# Residue replacements in an antibody Fv against a NusG family protein

The target is a transcription termination/antitermination NusG family protein from Bacteroidales, possibly a single domain of it.

Target sequence: MSDNHIHPSTRPATKNVDRAGGVPTPRWHVAIVNHNAEHTIARTIAAQGIPTYVASQPQLRIWRDGRRRHIDHVVIPSTIFIHCTEPQRRTLLQTTPGLHRFLIDRATATPPRPATIPGQQIQRLRFML

Starting Fv, with heavy (H:) and light (L:) chains each numbered sequentially: VH: EVQLVESGGGLVQPGGSLRLSCAASGFEFDDAFMHWVRQAPGKGLEWVASIFPSLNLTYYADSVKGRFTISADTSKNTAYLQMNSLRAEDTAVYYCARPPVDSSGSPFAYWGQGTLVTVSS VL: DIQMTQSPSSLSASVGDRVTITCRASQSIDYSLAWYQQKPGKAPKLLIYSYDTLQSGVPSRFSGSRSGTDFTLTISSLQPEDFATYYCQQRSSNNRYTFGQGTKVEIK

This is the structural model for those sequences.
């Protein structure tokens, strides 16, 4: 990856992507990703300092040859949760292979905008699993 | 209206160098990819290089890696393709392209008209 | 490296025909497949991205679909202005792009 690295560059001086506060606020977004790539994509994003969550449960798997392994079984397929600002969401959408789309709230927003989930609901899901 | 204008093409001998420019207008310079795509006469499309300027992420086709360098000047809304050690097989029309806002996969929604590079003795 | 194989390489059809063009990826790919139309002497034009999403301003007779690693562009009722060469395009996990070799659609 000789020519592929990240460094700061020009950013908009005053870009408000949160419709409520005037200050960029991370929110939990719902991303649709390639099947069976949930953990890999979540780790790639987390490595950039952007928190992620994959709804998964520990599971003991026994293969036909007798091998046993604990795996993190993904319980909501093709889905990861990303705690990001709107500029980060747009950047991730373009730069992350295997990230197909973010869910859109069409029911309560005019114009439609990315669906967000309260952090309490993420913590509740984490407890249940 | 988004516009992309390529410049810097021309005739050059093998082993020579050229720098192509892609001037973009009609939008705020978003955090978005800029791509170079080429098409040899009578042939299909070939992706060459891409840059995501705010992160300085660069990507190259194997056919040009080590010889071409993509860069961007966000203050001028301009991407550049520095082409060194040119070969006859680099002869093509070179297009720059950009994705639409808020899209996955960085598809090439906006294209310039292209600039011709001819590498011959 | 993802190889994209388009079929057919060319076809002839009449105005009003339903036309399908298939692109097969050599391996698993993300959902980022795009379709482009190119007329002689012009830059390509984006038709479909994310394998099934219609670009703004593209007529609804164009549609895209996927079955596994096979992707299909469909023109439901061919018009005279649809005479062109069509390319599919995919992105690898390393943000490298590959175009198919193209399909030339000839009227009549």
């Amino acid at each position: 990856m000789s020519d592929n690295h990240i460094h700061p560059s020009t950013r908009p001086a005053t870009k408000n992507v949160d419709r409520a506060g005037g200050v960029p606020t991370p929110r939990w977004h719902v991303a649709i990703v390639n099947h069976n790539a949930e953990h890999t994509i979540a780790r790639t994003i987390a490595a950039q300092g952007i928190p992620t969550y994959v709804a998964s449960q520990p599971q003991l798997r026994i293969w036909r040859d007798g091998r046993r392994r604990h795996i993190d079984h993904v319980v909501i397929p093709s889905t990861i949760f990303i705690h990001c600002t709107e500029p980060q969401r747009r950047t991730l959408l373009q730069t992350t292979p295997g990230l197909h789309r973010f869910l859109i709230d069409r029911a309560t927003a005019t114009p439609p905008r990315p669906a967000t989930i309260p952090g309490q609901q993420i913590q509740r899901l984490r407890f249940m699993l | 209206e988004v516009q992309l204008v390529e410049s810097g093409g021309g005739l050059v001998q093998p082993g020579g160098s050229l720098r192509l420019s892609c001037a973009a207008s009609g939008f705020e310079f978003d955090d978005a990819f800029m791509h170079w795509v080429r098409q040899a006469p009578g042939k299909g499309l070939e992706w060459v290089a891409s840059i995501f300027p705010s992160l300085n992420l660069t990507y190259y086709a194997d056919s040009v890696k080590g010889r071409f360098t993509i860069s961007a000047d966000t203050s001028k809304n301009t991407a550049y393709l520095q082409m060194n050690s040119l070969r006859a097989e680099d002869t093509a029309v070179y297009y720059c392209a950009r994705p639409p806002v808020d899209s996955s996969g960085s598809p090439f929604a906006y294209w310039g008209q292209g600039t011709l590079v001819t590498v011959s003795s | 490296d993802i190889q994209m194989t388009q079929s057919p390489s060319s076809l002839s059809a009449s105005v009003g025909d339903r036309v399908t063009i298939t692109c097969r990826a050599s391996q698993s790919i993300d959902y980022s497949l795009a379709w482009y139309q190119q007329k002689p002497g012009k830059a390509p034009k984006l038709l479909i991205y994310s394998y099934d999403t219609l670009q703004s301003g593209v007529p609804s007779r164009f549609s895209g679909s996927r079955s596994g690693t096979d992707f299909t562009l469909t023109i439901s009722s061919l018009q005279p202005e649809d005479f062109a060469t069509y390319y599919c395009q995919q992105r690898s996990s390393n943000n490298r792009y590959t175009f198919g070799q193209g399909t030339k659609v000839e009227i009549k």

All structures and binding outcomes here are computational estimates, and none has been measured.

## Trial 1: L:R91->W

In the presence of L:R91->W, predicted binding to the target is greatly diminished. In the starting design, our template for now, this CDR-L3 arginine hydrogen-bonds to the backbone of target Q94 and rests against target P97. With tryptophan there, the Fv has no reliable predicted placement. A rigid indole probably cannot reproduce the reach and bonding geometry of a long, flexible arginine, so L:R91 stays.

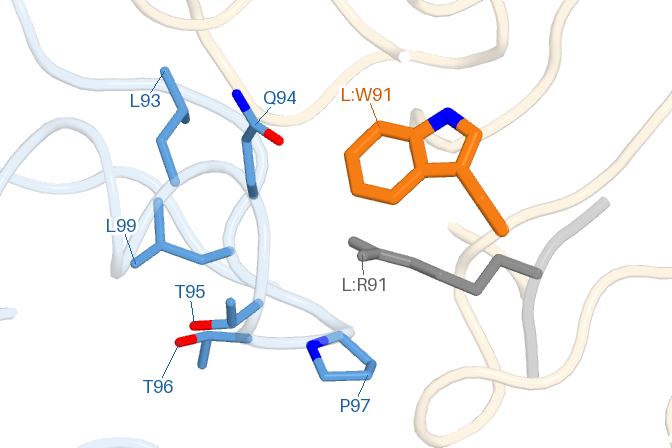
L:R91->W laid onto the template's pose near target Q94, T95 and P97, with the old side chain gray, the new one orange and the target's residues blue. In every panel, a dashed line is a polar contact in that particular model; the description keeps to bonds found in a majority of the models.

## Trial 2: L:Y31->N

Honestly, the L:Y31->N mutant looks like a step backward in the prediction. The CDR-L1 tyrosine lies against target H100. Asparagine still touches that histidine and adds a hydrogen bond to it, while H:D31 gains a salt bridge with target R90. Those gains don't explain a decline. My guess is that a broad aromatic face suits the histidine better than a small amide, which has to give up water to make its bond. The template keeps tyrosine.

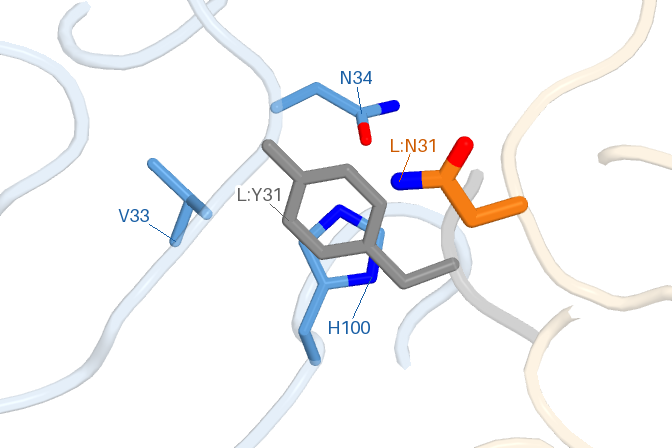
L:Y31->N beside target V33, N34 and H100.

## Trial 3: L:S50->P

With L:S50->P in place, the binder is predicted to underperform the template by a wide margin. Neither residue at this CDR-L2 position holds a lasting contact with the target, yet the pose moves. The H:F33 backbone loses its hydrogen bond to target Q94, and H:D102 leaves both its salt bridge with target R89 and its like-charged neighbor, target E86. Proline restricts the backbone and lacks an amide hydrogen, so it may distort the loop and disturb the interface indirectly. Serine stays.

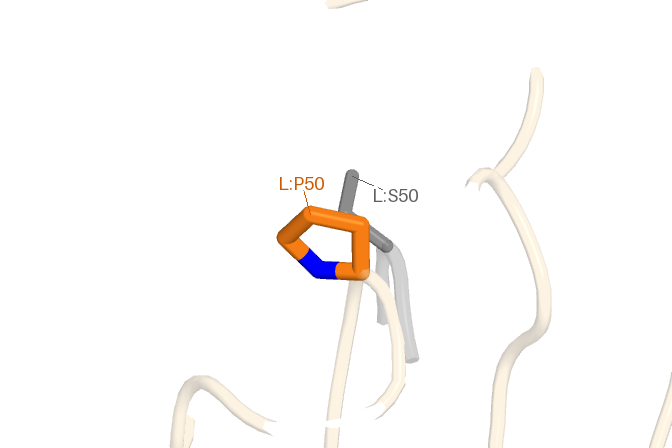
L:S50->P with the template laid onto the new pose, and no target residue near enough to draw.

## Trial 4: L:N95->H

If I had to sum up the prediction for L:N95->H, it'd be "much worse." This CDR-L3 asparagine hydrogen-bonds to the backbone of target T95 and sits against target P97. The histidine variant yields no trustworthy complex and is dropped. Histidine can form hydrogen bonds too, but a backbone partner has little freedom to adjust, and the larger ring may put its polar atoms out of position.

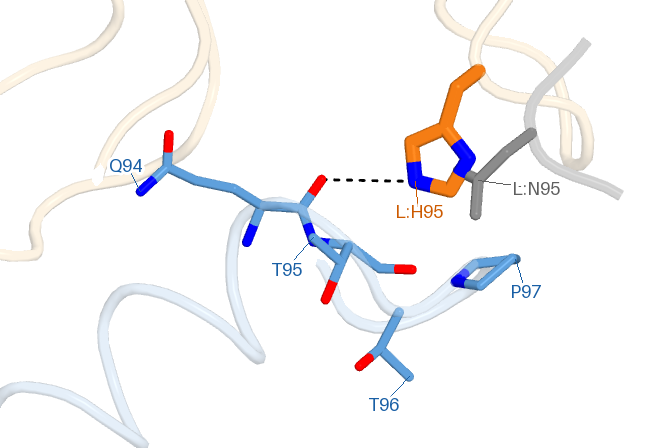
L:N95->H next to target Q94, T95, T96 and P97.

## Trial 5: H:T58->K

H:T58->K on the target: probable impairment, as modelled. The CDR-H2 threonine only grazes target D3 and N4. Lysine might seem a natural partner for that aspartate, but it finds no consistent contact, and the Fv repositions.

New hydrogen bonds link the L:S32 backbone to target H100 and L:R91 to the backbone of target T96. Meanwhile, H:D102 parts from target R89 and E86, and L:R91 comes off target P97. The lost salt bridge and packing may outweigh the new bonds. The template is unchanged.

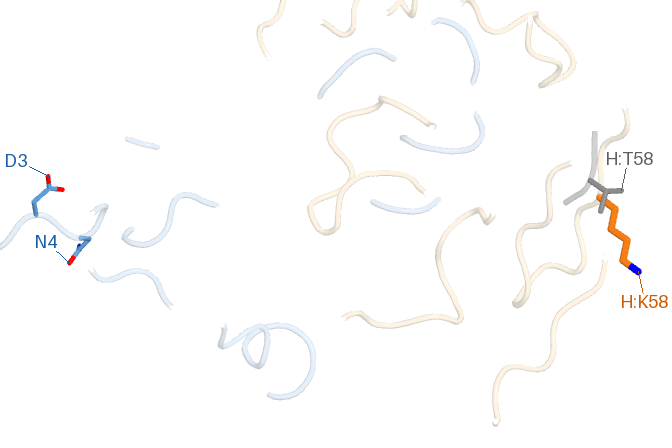
H:T58->K with target D3 and N4.

## Trial 6: H:F52->T and H:N56->L

In the presence of H:F52->T and H:N56->L, computed binding falls sharply. Both positions are in CDR-H2, where H:F52 covers target T91, Q94 and T95 on a helix and H:N56 just brushes target H7. No dependable binding mode emerges for the pair, and neither replacement is kept. Trading a broad ring for a short threonine is the likelier cause, though this trial cannot separate the two.

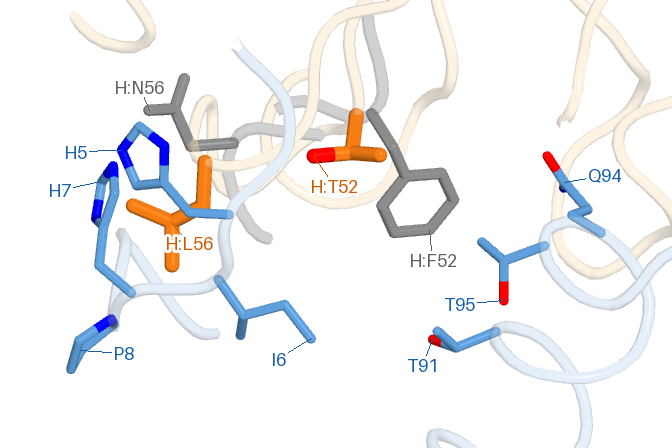
H:F52->T and H:N56->L laid onto the template's pose, near target H7, T91, Q94 and T95.

## Trial 7: H:G105->S and L:S93->R

Honestly, the mutant carrying H:G105->S and L:S93->R looks like a big step backward in predicted binding. In the template, H:G105 in CDR-H3 lightly touches target L93, and L:S93 in CDR-L3 does the same to target P97. The variant cannot be placed with confidence and is discarded. Both replacements add bulk, so crowding is plausible, as is a need for glycine's backbone freedom. Either replacement, or both, could be responsible.

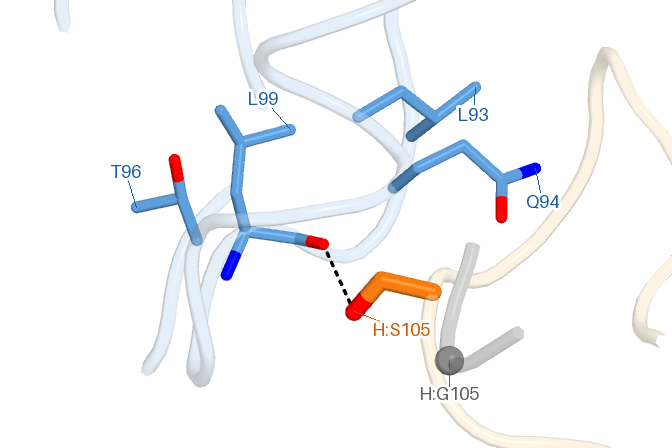
H:G105->S near target L93, Q94, T96 and L99.

## Trial 8: H:D102->T

With H:D102->T in place, the binder is expected to fall far short of the template. This CDR-H3 aspartate forms a salt bridge with target R89 while sitting close to the negative charge of target E86. Neutral threonine would relieve that repulsion, but it also forfeits the bridge, and the prediction no longer settles on a convincing complex. I infer that the attraction is worth more than the repulsion costs. Aspartate stays.

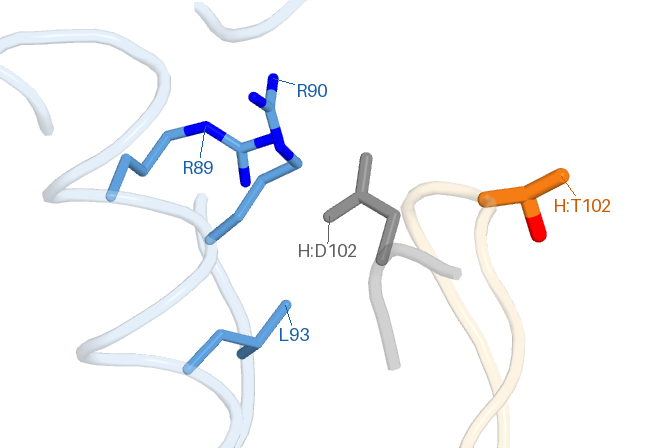
H:D102->T laid onto the template's pose, with target R89, R90 and L93.

## Trial 9: H:L57->I

H:L57->I on the target: a probable loss in predicted binding. The CDR-H2 leucine leans on target I6, whereas isoleucine makes no persistent contact. The two are the same size, but isoleucine branches nearer the backbone, which may spoil the fit. Elsewhere, H:D31 gains a salt bridge with target R90 and L:D30 meets target N34, apparently without making up the difference. The template keeps leucine.

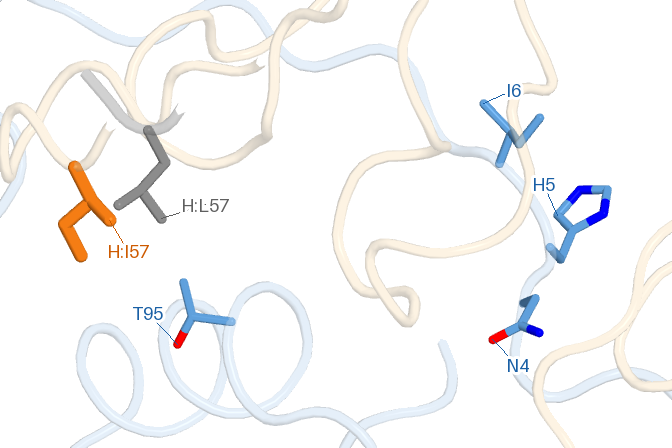
H:L57->I with target N4, H5, I6 and T95.

## Trial 10: H:L55->N and L:S92->D

If I had to sum up H:L55->N plus L:S92->D in a word, the prediction would be "better." In CDR-H2, H:L55 skims target H7, S9 and T91, and asparagine retains only the light touch on T91. In CDR-L3, serine and aspartate alike make marginal contact with target P97.

H:D31 also gains the salt bridge with target R90, but that appears in the unsuccessful trials 2 and 9 too, so the contacts don't readily explain the gain. More polar side chains may suit these peripheral sites, although neither replacement can be credited alone. Both go into the new template.

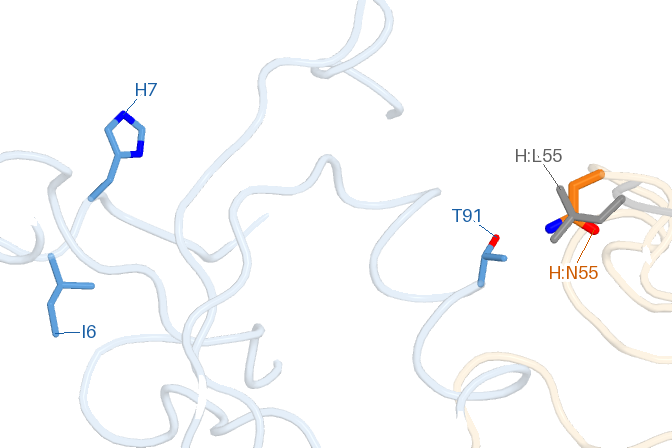
H:L55->N with target I6, H7 and T91.

## Trial 11: H:F33->T and H:P99->D

In the presence of H:F33->T and H:P99->D, modelled binding appears severely weakened. H:F33 in CDR-H1 presses against target Q94 and T95, and its backbone hydrogen-bonds to that same glutamine, which H:P99 in CDR-H3 only just reaches. The variant's position on the target is too uncertain to read contacts from. Losing the aromatic surface could be to blame, as could swapping a loop-stiffening proline for a charge. Neither replacement is carried forward.

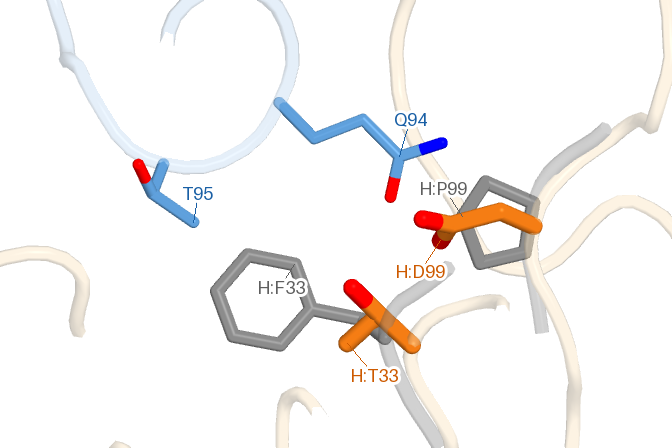
H:F33->T and H:P99->D laid onto the template's pose, beside target Q94 and T95.

## Trial 12: H:F52->Q

Honestly, the H:F52->Q mutant looks like a major setback in the prediction. Phenylalanine spans target T91, Q94 and T95, and with glutamine no credible bound arrangement is found. Unlike trial 6, this isolates the position. Although those target residues are polar, their methyl and methylene groups offer a surface that a flat, nonpolar ring probably covers better than a flexible amide. H:F52 stays.

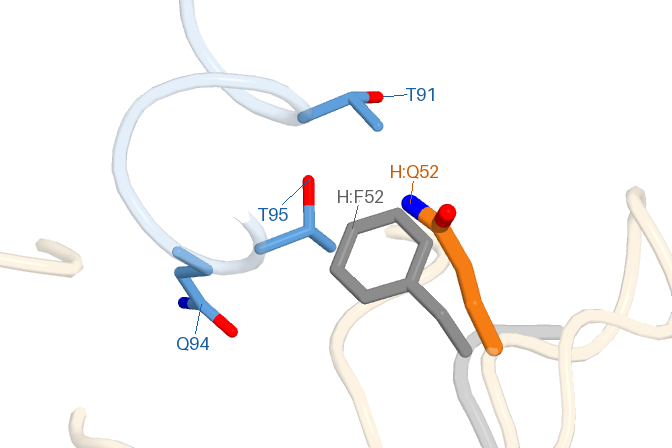
H:F52->Q laid onto the template's pose, against target T91, Q94 and T95.

## Trial 13: L:R91->Q

With L:R91->Q in place, the binder is predicted to trail the template badly. Arginine's hydrogen bond to the target Q94 backbone and its packing against target P97 both dwindle to glancing contacts. Glutamine can donate a hydrogen bond, but it is shorter and uncharged. Taken with the tryptophan result, this suggests that neither bulk nor polarity is enough, and that the site favors arginine's reach and guanidinium tip. The template keeps it.

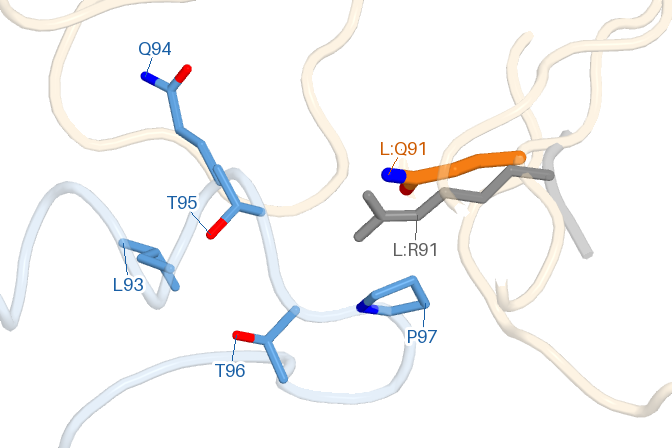
L:R91->Q beside the target stretch from L93 to P97.

## Trial 14: H:P107->R

My one-word summary of the computed outcome for H:P107->R is "better." Neither proline nor arginine at this CDR-H3 position maintains contact with the target, so direct contacts don't account for the improvement. One possibility is that removing proline's constraint lets the loop take a more suitable shape. The replacement joins H:L55->N and L:S92->D in the template.

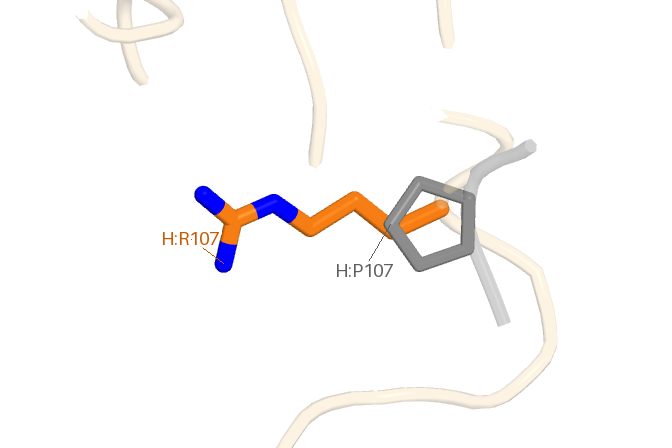
H:P107->R, with no target residue close enough to be shown.

## Trial 15: H:A32->K and H:P99->L

H:A32->K with H:P99->L on the target: a large predicted impairment. These positions, in CDR-H1 and CDR-H3 respectively, touch target Q94 only faintly both before and after, but the pose changes. The backbones of H:S103 and H:G105 lose the hydrogen bonds they make to target Q94 in the current template. H:S104 instead settles against target L93 and bonds to the backbone of target H100.

That looks like a poor trade, and the pair is dropped. Both trials that replace H:P99 fare badly, which hints at a role in shaping the loop, but each includes a second replacement.

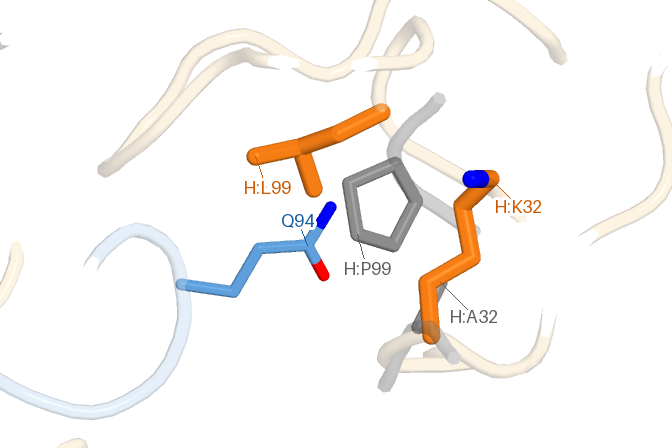
H:A32->K and H:P99->L around target Q94.

## Trial 16: H:F27->V

In the presence of H:F27->V, predicted binding appears essentially unaffected. Neither side chain at this CDR-H1 position engages the target consistently, and the smaller hydrophobic residue seems to be tolerated. An aromatic residue can sit in a CDR without being part of the interface. With no clear gain, the template keeps phenylalanine.

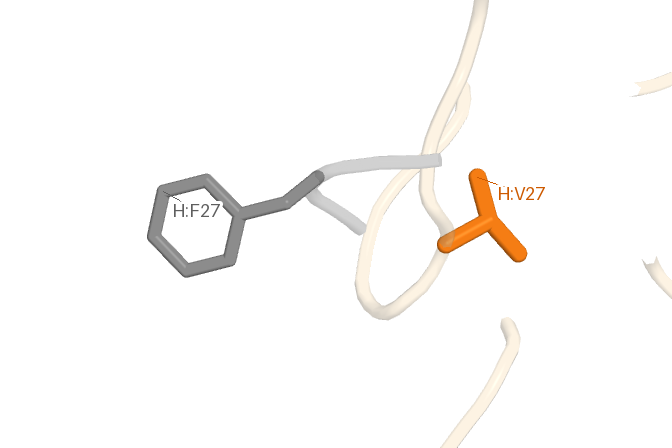
H:F27->V with the template laid onto the new pose, and no target residue within drawing range.

## The final design and what this target wants

The best design is the template from trial 14, carrying H:L55->N, H:P107->R and L:S92->D. Its predicted binding is far better than the starting design's, and its interface is modelled with confidence.

Final sequence: VH: EVQLVESGGGLVQPGGSLRLSCAASGFEFDDAFMHWVRQAPGKGLEWVASIFPSNNLTYYADSVKGRFTISADTSKNTAYLQMNSLRAEDTAVYYCARPPVDSSGSRFAYWGQGTLVTVSS VL: DIQMTQSPSSLSASVGDRVTITCRASQSIDYSLAWYQQKPGKAPKLLIYSYDTLQSGVPSRFSGSRSGTDFTLTISSLQPEDFATYYCQQRDSNNRYTFGQGTKVEIK

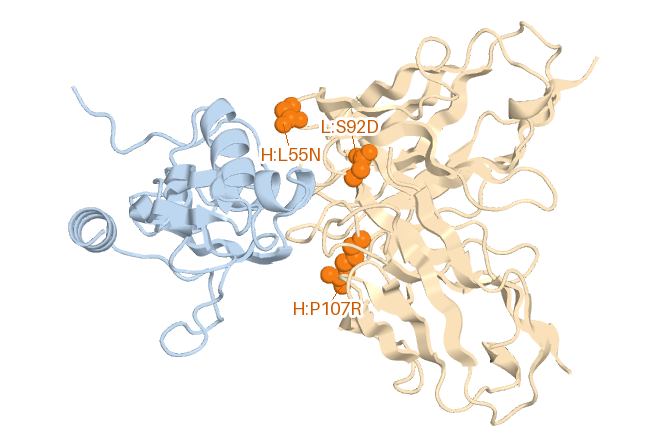
The whole final complex, with the target pale blue, the binder pale orange and the side chains from H:L55->N, H:P107->R and L:S92->D as orange spheres.

The predictions favor a binder built around target Q94 and its neighbors. H:F33 and H:F52 lay aromatic rings on that helix, with the clearest evidence for needing the ring at H:F52. The backbones of H:F33, H:P100, H:S103 and H:G105 all hydrogen-bond to target Q94, so loop shape probably matters alongside side-chain chemistry.

On the light chain, they favor the long arginine of L:R91 and the compact amide of L:N95, which bond to the backbones of target Q94 and T95 respectively and both rest on target P97. L:D30, never replaced here, bonds to the backbone of target G98. The aromatic L:Y31 is preferred against target H100. Back on the heavy chain, the acidic H:D102 is preferred opposite target R89, even with target E86 nearby.

The predictions argue against replacing these contact residues, even with side chains that could also hydrogen-bond. They also disfavor proline at L:S50, lysine at H:T58 and isoleucine at H:L57, and suggest caution around H:P99 and H:G105. The predicted gains all come from positions with little or no direct contact, so those are worth exploring, provided the grip around target Q94 is preserved.